# Shaping a nanobody against the small subunit of 3-isopropylmalate dehydratase

A phenylalanine on a β-strand marks this site on the small subunit of 3-isopropylmalate dehydratase from Heliobacterium modesticaldum. With a methionine and nearby valines, it forms a hydrophobic patch bordered by polar residues.

Target sequence: MEFTGRVWKFGKDIDTDAIIPARYLNTTSPEELAKHCMEDADPSFPQKVRKGDIIVADKNFGCGSSREHAPIAIKAAGVPCVIAKSFARIFFRNAINIGLPIFECPEAVDGIREGDVVQVNADRGVIFNMTTGQTYTAKALPASMQSIIQAGGLMQYVKTRVAEGK

Starting nanobody: QVQLVETGGGLVQPGGSLRLSCTASGFTIKDYLMNWVRQAPGKGLEWLSGIDRGDDITYYADSVKGRFTISRDNAKNTLYLQMNSLQPDDTAVYFCAKIDLSKLPRGSRRYGFAYWGQGTQVTVSS

This is the structural model for those sequences.
């Protein structure tokens, strides 16, 4: 899996309210959630985000209350992956389960600016900042988690294993 | 075997225009992010522009945005760079590149490996 996109840069402690405000949690529609993704962190994001654009954030992305709506909104907005210095534990698990690739790479976060163009090879965990020419390697995901992401989420991964008699 | 051949460089006066071409063989350019990079005398490589697969999504470095236009002709398997309002500091060897992060050597901290052509010289001088 390879992704290319223009970067939206955020700071530390981007909580689940910043990602998808509680006032929109009365729906499970990914399309409706996408319209409000990152709205309270940056009001321009839901209006200007383009398919392929990548979120880069500092420490503790997805902190606060446990909400599957947060990674669903990000994925539905057309963001193919998130790069951060670290992720809140529950956000990390929820992102994997819905098939949203995530990368922990402090050096990449320090070296990537708003509006930079980056390419990500998910299989190797390689992040290439095309704007600066710098390359970074993210922390490896366990093979089972990478398989869940490649299947498109936990439900799809389980369906694939059942179909193969596993 | 991947091969990239750049053409269209030359000598041009400040304010002038050139159109570079890059013909690819051994792969289909529509299936990849294709790029233009340059190397000025005594300088490192500088990424200029990319065109992604599919719907003509394009990217530009700030130094060339508004002056350069990337495009491709998938029927001819050819990538183009239209360069307008050229200035002396645009003088460089220009390469087209296919980046392949799956083949990055251990310890490389600069540009993922790309298949590069021989380049074409652009000189902007009075």

All structures here, and all effects on binding, are computed rather than measured. Numbering runs sequentially along each chain, and residues belong to the binder unless marked as the target's.

Initially, I99, L101 and Y111 of CDR3 surround that phenylalanine, target F128, while L33 and framework W47 meet target M130. Each candidate is compared with its parent, the best design so far.

## L33→F/I99→F/L104→V

What follows from aromatic rings in CDR1 and CDR3, with a shorter side chain at 104?

Result: The combination is predicted to improve binding and becomes the parent. F33 keeps target M130 and adds target T4, while F99 spans target F128 and M130. V104 shifts from target T135 to target V126. Fuller hydrophobic coverage probably helps, though no change is isolated.

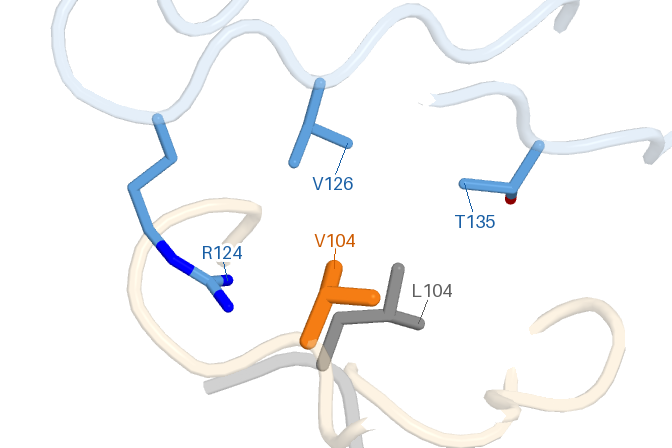
L104→V beside target R124, V126 and T135, with the old side chain gray, the new orange and target residues blue. These views use one predicted model apiece and draw its polar contacts as dashes; the text goes by what most predictions agree on, which may be fewer bonds.

## I57→T

Does a smaller, polar residue suit CDR2?

Result: Threonine is predicted to impair binding. I57 grazes target R50 and K51, whereas T57 reaches only the former. Such marginal contacts leave the loss largely unexplained.

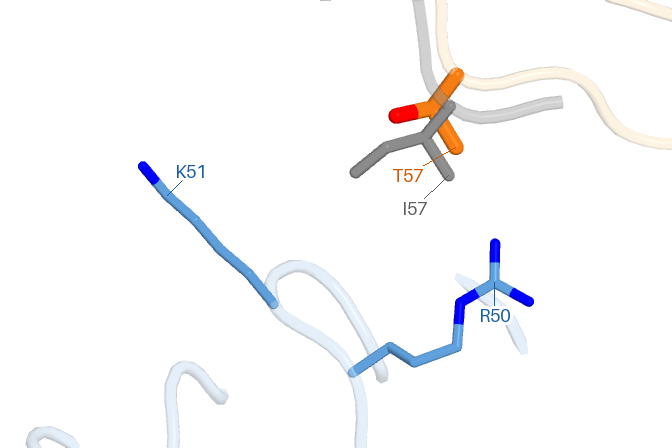
I57→T near target R50 and K51.

## R53→K/I57→T/L101→I

What if that threonine comes with lysine in CDR2 and isoleucine in CDR3?

Result: Together they are predicted to impair binding. Position 53 trades a hydrogen bond to the backbone of target E2 for a salt bridge with that residue. I101 gains target E2 but leaves target F128, and F33 leaves target M130. Lost hydrophobic contact may contribute, although I57→T is already unfavorable alone.

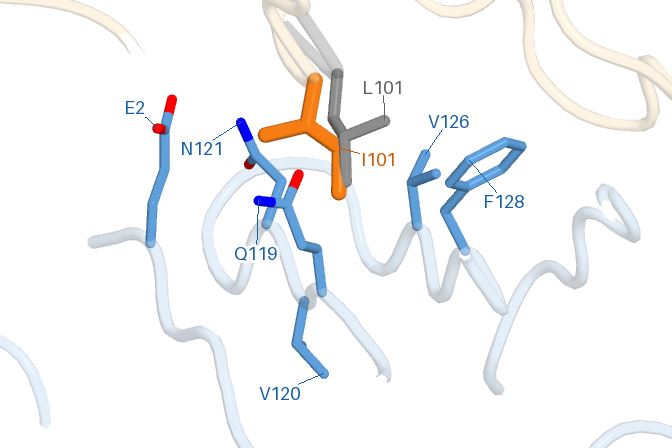
L101→I among target E2, Q119, V126 and F128.

## N35→M/V104→Y/Y111→D

How does methionine in CDR1 fare alongside tyrosine and aspartate in CDR3?

Result: Predicted binding is severely impaired. D111 gives up the tyrosine's contacts with target F128 and G133, a plausible cost of replacing a ring with a short, charged group. Y104 hydrogen-bonds to target T137, but positions 101 and 104 lose their backbone bonds to target R124. Position 35 still only brushes target M130.

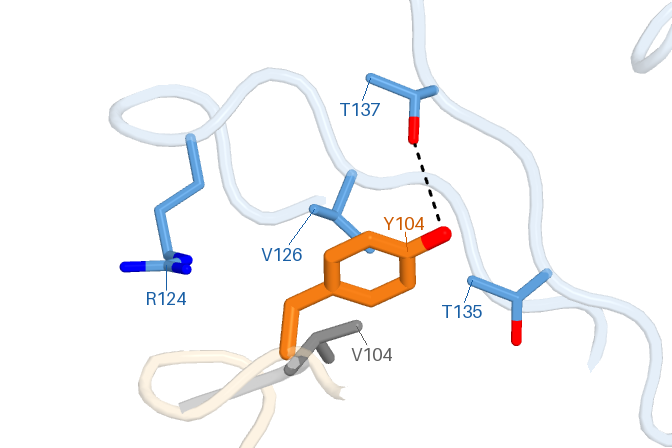
V104→Y with target R124, V126, T135 and T137.

## Y111→F

Does this CDR3 tyrosine's hydroxyl matter?

Result: Removing it is predicted to preserve binding, and the parent stays. F111 still lies against target F128 and G133, adding a hydrogen bond between its backbone and the glycine's. The hydroxyl appears dispensable.

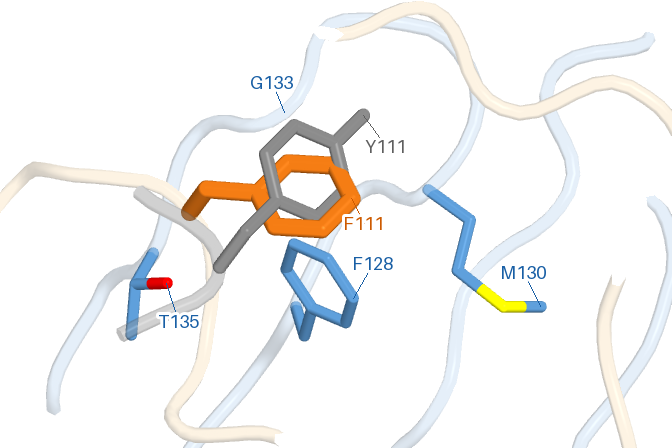
Y111→F beside target F128, M130 and G133.

## I57→T/L101→I/R110→G

What happens when glycine in CDR3 joins the threonine and isoleucine changes?

Result: This candidate is predicted to impair binding. Where R110 only skims the surface, G110 bonds backbone to backbone with target G133. However, T57 has no stable contact, I101 loses target V126 and F128, and F33 loses target M130. These losses may outweigh the new bond.

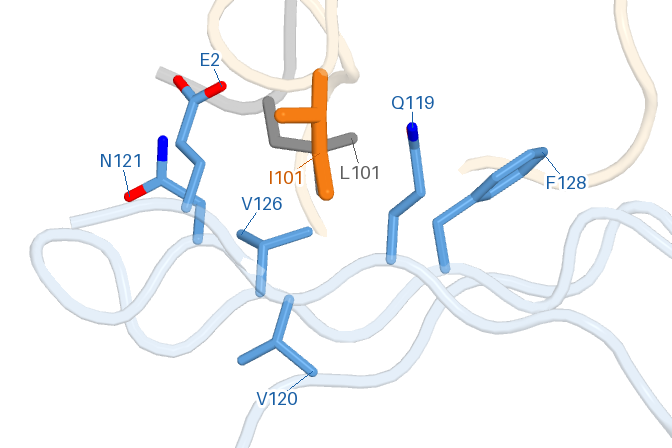
L101→I with target Q119, N121, V126 and F128.

## T58→Y/D100→H/R110→H

What do a CDR2 tyrosine and two CDR3 histidines bring?

Result: They are predicted to impair binding greatly. Y58 loses a faint contact with target R50, position 100 stays unengaged, and H110 gains a backbone hydrogen bond to target T135. The harm may be indirect, since L101 leaves target F128 and R53 loses its bond to target E2.

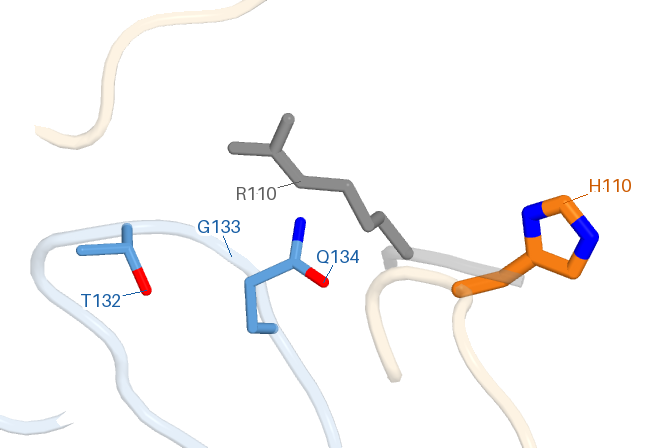
R110→H near target T132, G133 and Q134.

## R110→G/Y111→F/G112→Q

How does CDR3 respond to three adjacent changes?

Result: A slight improvement in binding is predicted, making this the new parent. G110 again bonds to the backbone of target G133, F111 retains target F128, and Q112 makes no lasting contact. Since Y111→F alone is neutral, moving the flexible glycine may help the loop settle.

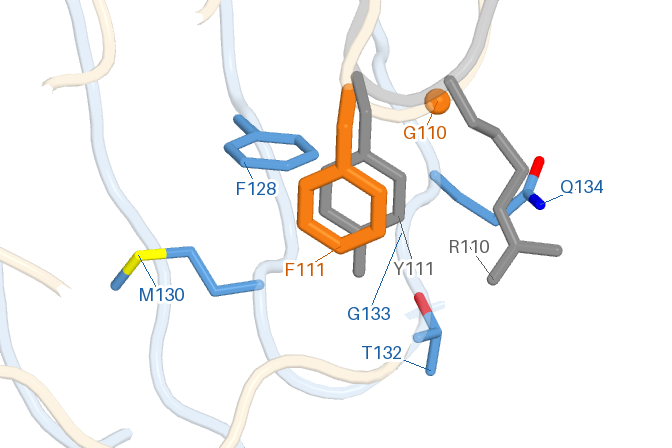
Y111→F and R110→G beside target F128, G133 and Q134.

## K103→Q/F111→Y/F113→W

What comes of removing a CDR3 charge and enlarging two aromatic residues?

Result: The set is predicted to impair binding. Y111 adds hydrogen bonds to the backbone of target M130 and G133, W113 keeps target F128, and position 103 remains peripheral. Meanwhile L101 loses target V126 and F128, suggesting that larger neighbors displace it.

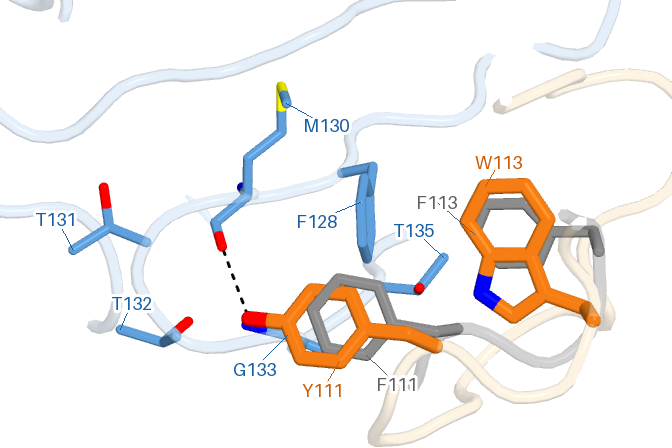
F111→Y and F113→W around target F128, M130 and G133.

## R53→K/R106→P/F111→W

How does tryptophan at 111 fare when two arginines are also replaced?

Result: Predicted binding is essentially unchanged, so the parent stays. W111 keeps target F128 and exchanges target G133 for target M130, which F99 relinquishes. K53 loses the bond to target E2, and P106 makes only glancing contacts. Gains and losses may cancel.

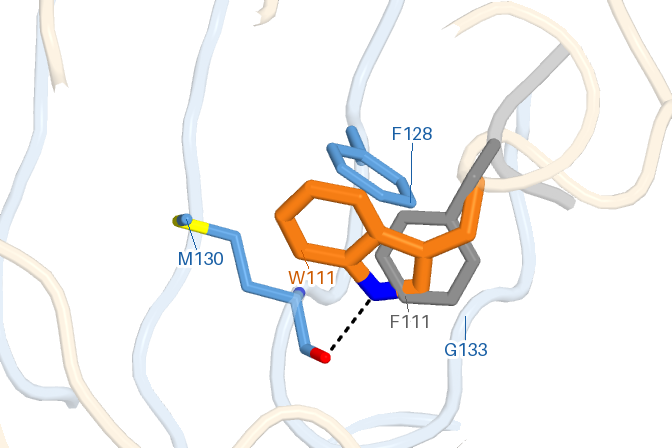
F111→W with target F128, M130 and G133.

## V104→W

What does a large ring do at this CDR3 position?

Result: Tryptophan is predicted to impair binding. It keeps valine's contacts with target R124 and V126 and adds target F128 and T135, so the contacts do not explain the decline. Its bulk may strain the loop.

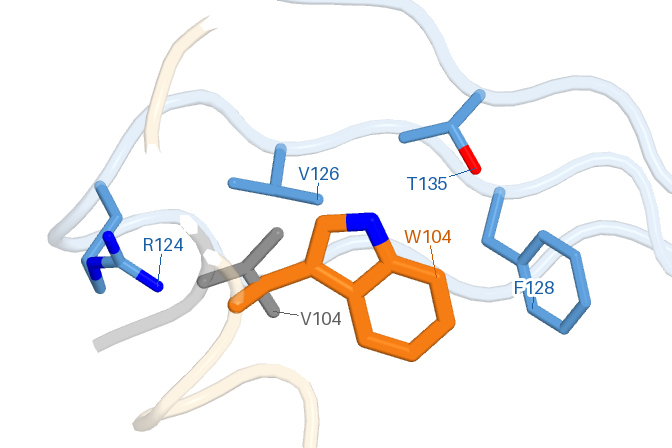
V104→W among target R124, V126, F128 and T135.

## L101→I/P105→T/R106→P

What if isoleucine at 101 accompanies a shifted CDR3 proline?

Result: These changes are predicted to leave binding about level and are not kept. I101 loses target F128 but gains target E2 and a backbone bond to target R124. Positions 105 and 106 stay at the fringe. New contacts, including a salt bridge from R53 to target E2, may compensate.

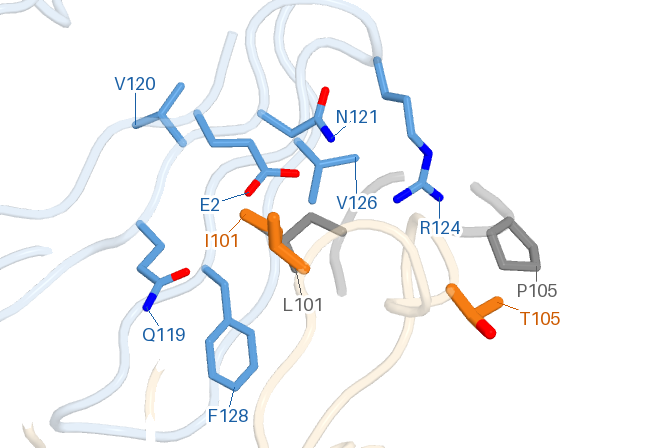
L101→I and P105→T near target E2, R124, V126 and F128.

## D52→Q

Does a longer, neutral side chain suit this CDR2 position?

Result: Glutamine is predicted to improve binding and is carried forward. D52 has no stable contact, whereas Q52 hydrogen-bonds to the backbone of target T4, on a strand. Its extra reach and ability to donate a hydrogen bond probably help. R109 also gains a bond to target Q134.

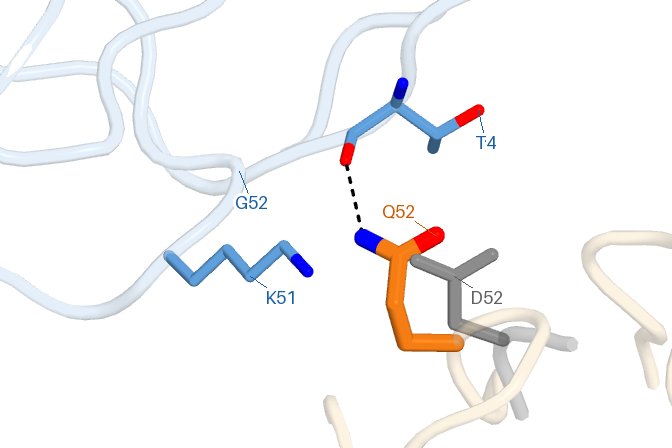
D52→Q beside target T4, K51 and G52.

## V104→D

What does a negative charge do near target R124?

Result: Little change in binding is predicted, and valine stays. D104 forms no salt bridge and loses valine's contacts with target R124 and V126. Gains elsewhere, between N35 and target M130 and between the F99 backbone and target Q119, may offset this.

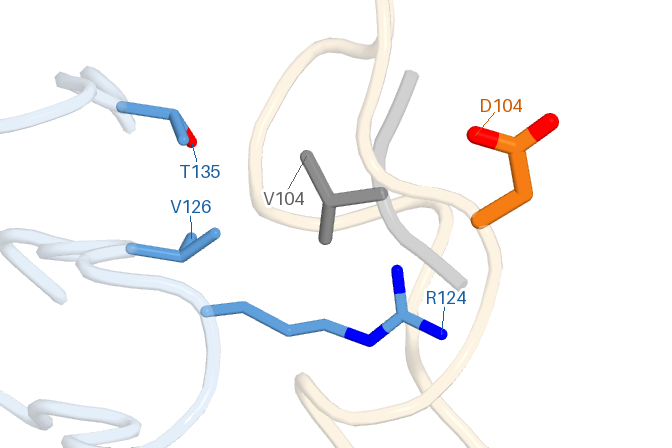
V104→D with target R124, V126 and T135.

## R53→N/I57→Y/D100→N

What follows from neutralizing two charges and placing tyrosine at 57?

Result: Binding is predicted to hold steady, and the parent remains. Y57 rests against target R50 as isoleucine does. N100 removes a like-charge pairing with target E2, but position 53 and the L101 backbone lose their contacts with that glutamate, perhaps cancelling the relief.

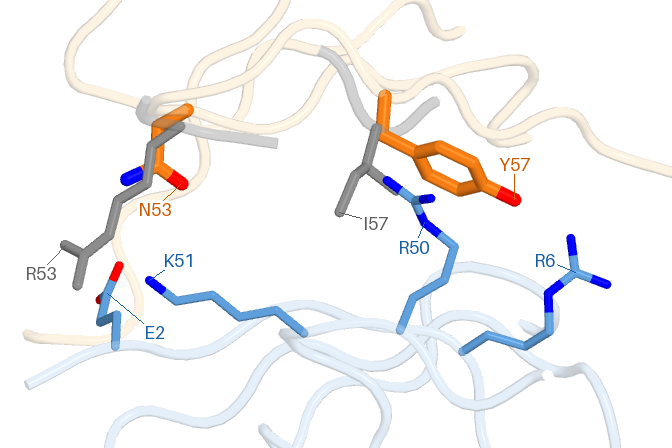
I57→Y and R53→N near target E2, R6, R50 and K51.

## L101→I

What does this CDR3 change do alone?

Result: By itself, it is predicted to impair binding. I101 retains target F128 here but loses target V126 and E2, including the backbone bond to the latter. Branching nearer the backbone seems to fit these strands less well, a cost that the earlier proline shift may mask.

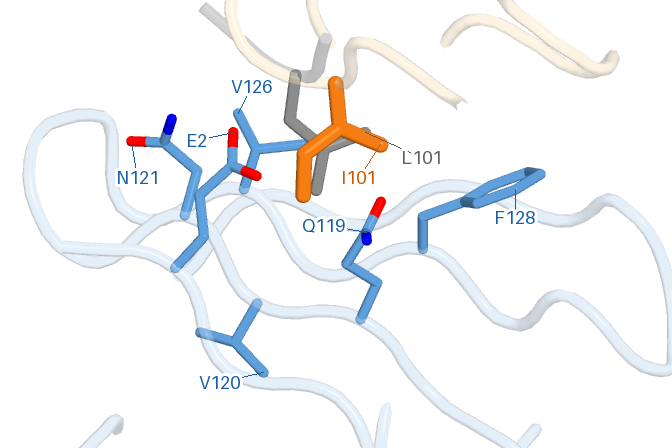
L101→I against target E2, V120, V126 and F128.

## Y59→W/F99→Y/F111→V

How does the interface take changes to three aromatic residues in CDR2 and CDR3?

Result: A large impairment of binding is predicted. W59 keeps target V117 but trades target G5 and R6 for target T4. Y99 and V111 keep their partners, though valine offers less surface. Q52 and L101 lose their hydrogen bonds to target T4 and E2, suggesting a disturbed fit that cannot be assigned to one change.

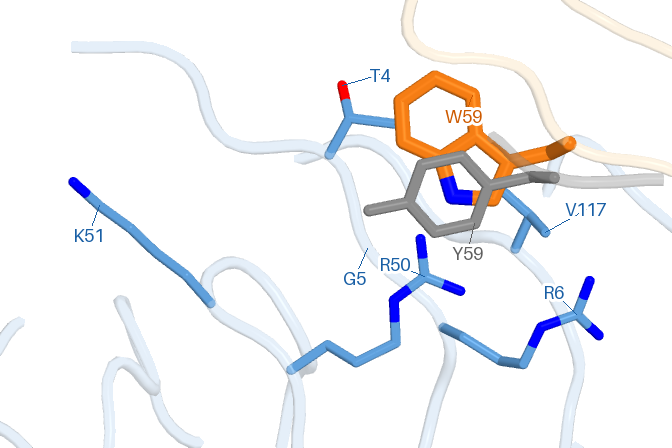
Y59→W beside target T4, G5, R6 and V117.

## I57→D/F99→W/L101→M

What does an acid in CDR2 do alongside tryptophan and methionine in CDR3?

Result: The trio is predicted to impair binding. D57 forms a salt bridge with target R50, W99 adds a hydrogen bond to target Q119, and M101 touches the same residues as leucine. Yet the bonds from positions 52, 101 and 109 to target T4, E2 and Q134 disappear, which may cost more than the new pairings return.

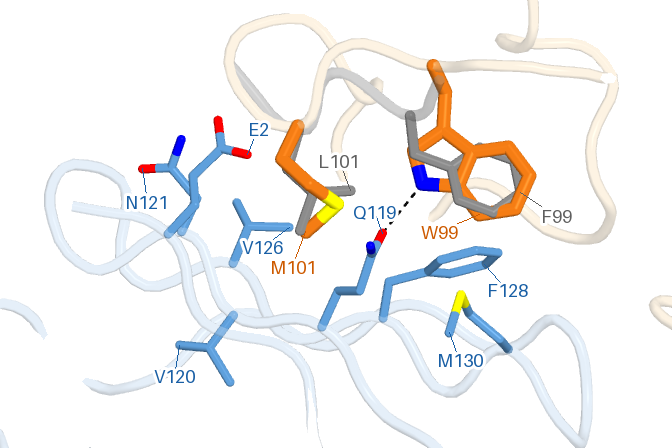
L101→M and F99→W among target E2, Q119, F128 and M130.

## What this target wants from a binder

The best design is the D52→Q candidate, predicted to bind far better than the start. It carries L33→F/D52→Q/I99→F/L104→V/R110→G/Y111→F/G112→Q.

Final sequence: QVQLVETGGGLVQPGGSLRLSCTASGFTIKDYFMNWVRQAPGKGLEWLSGIQRGDDITYYADSVKGRFTISRDNAKNTLYLQMNSLQPDDTAVYFCAKFDLSKVPRGSRGFQFAYWGQGTQVTVSS

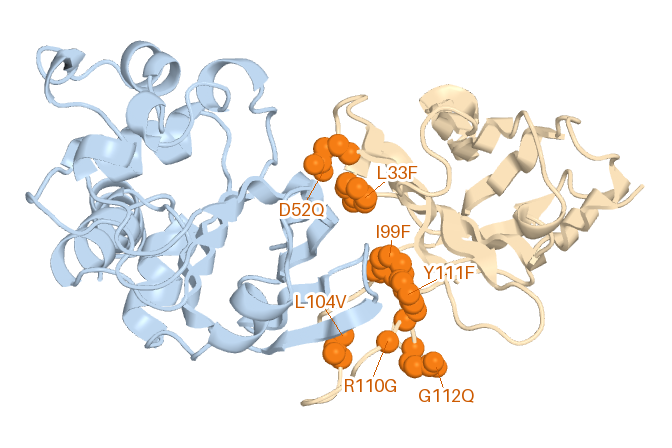
The final complex, with the target pale blue, the binder pale orange and side chains that differ from the start as orange spheres.

The predictions favor aromatic cover over target F128 and M130, supplied by F33, W47, F99, F111 and F113, with some freedom in the ring at 111. They prefer leucine at 101, lying across target Q119, V120, N121, V126 and F128.

Around this core, the favored design bonds to the target's backbone through glutamine at 52 and glycine at 110. It also keeps a sizeable, mostly nonpolar side chain at 57 against target R50, and tyrosine at 59 against target G5, R6 and V117.

The predictions disfavor threonine at 57, isoleucine at 101 and tryptophan at 104, where smaller residues are tolerated. Nonaromatic residues at 111 also look risky, though they appear only in combinations. An added salt bridge or hydrogen bond is no assurance of better predicted binding when existing contacts are lost.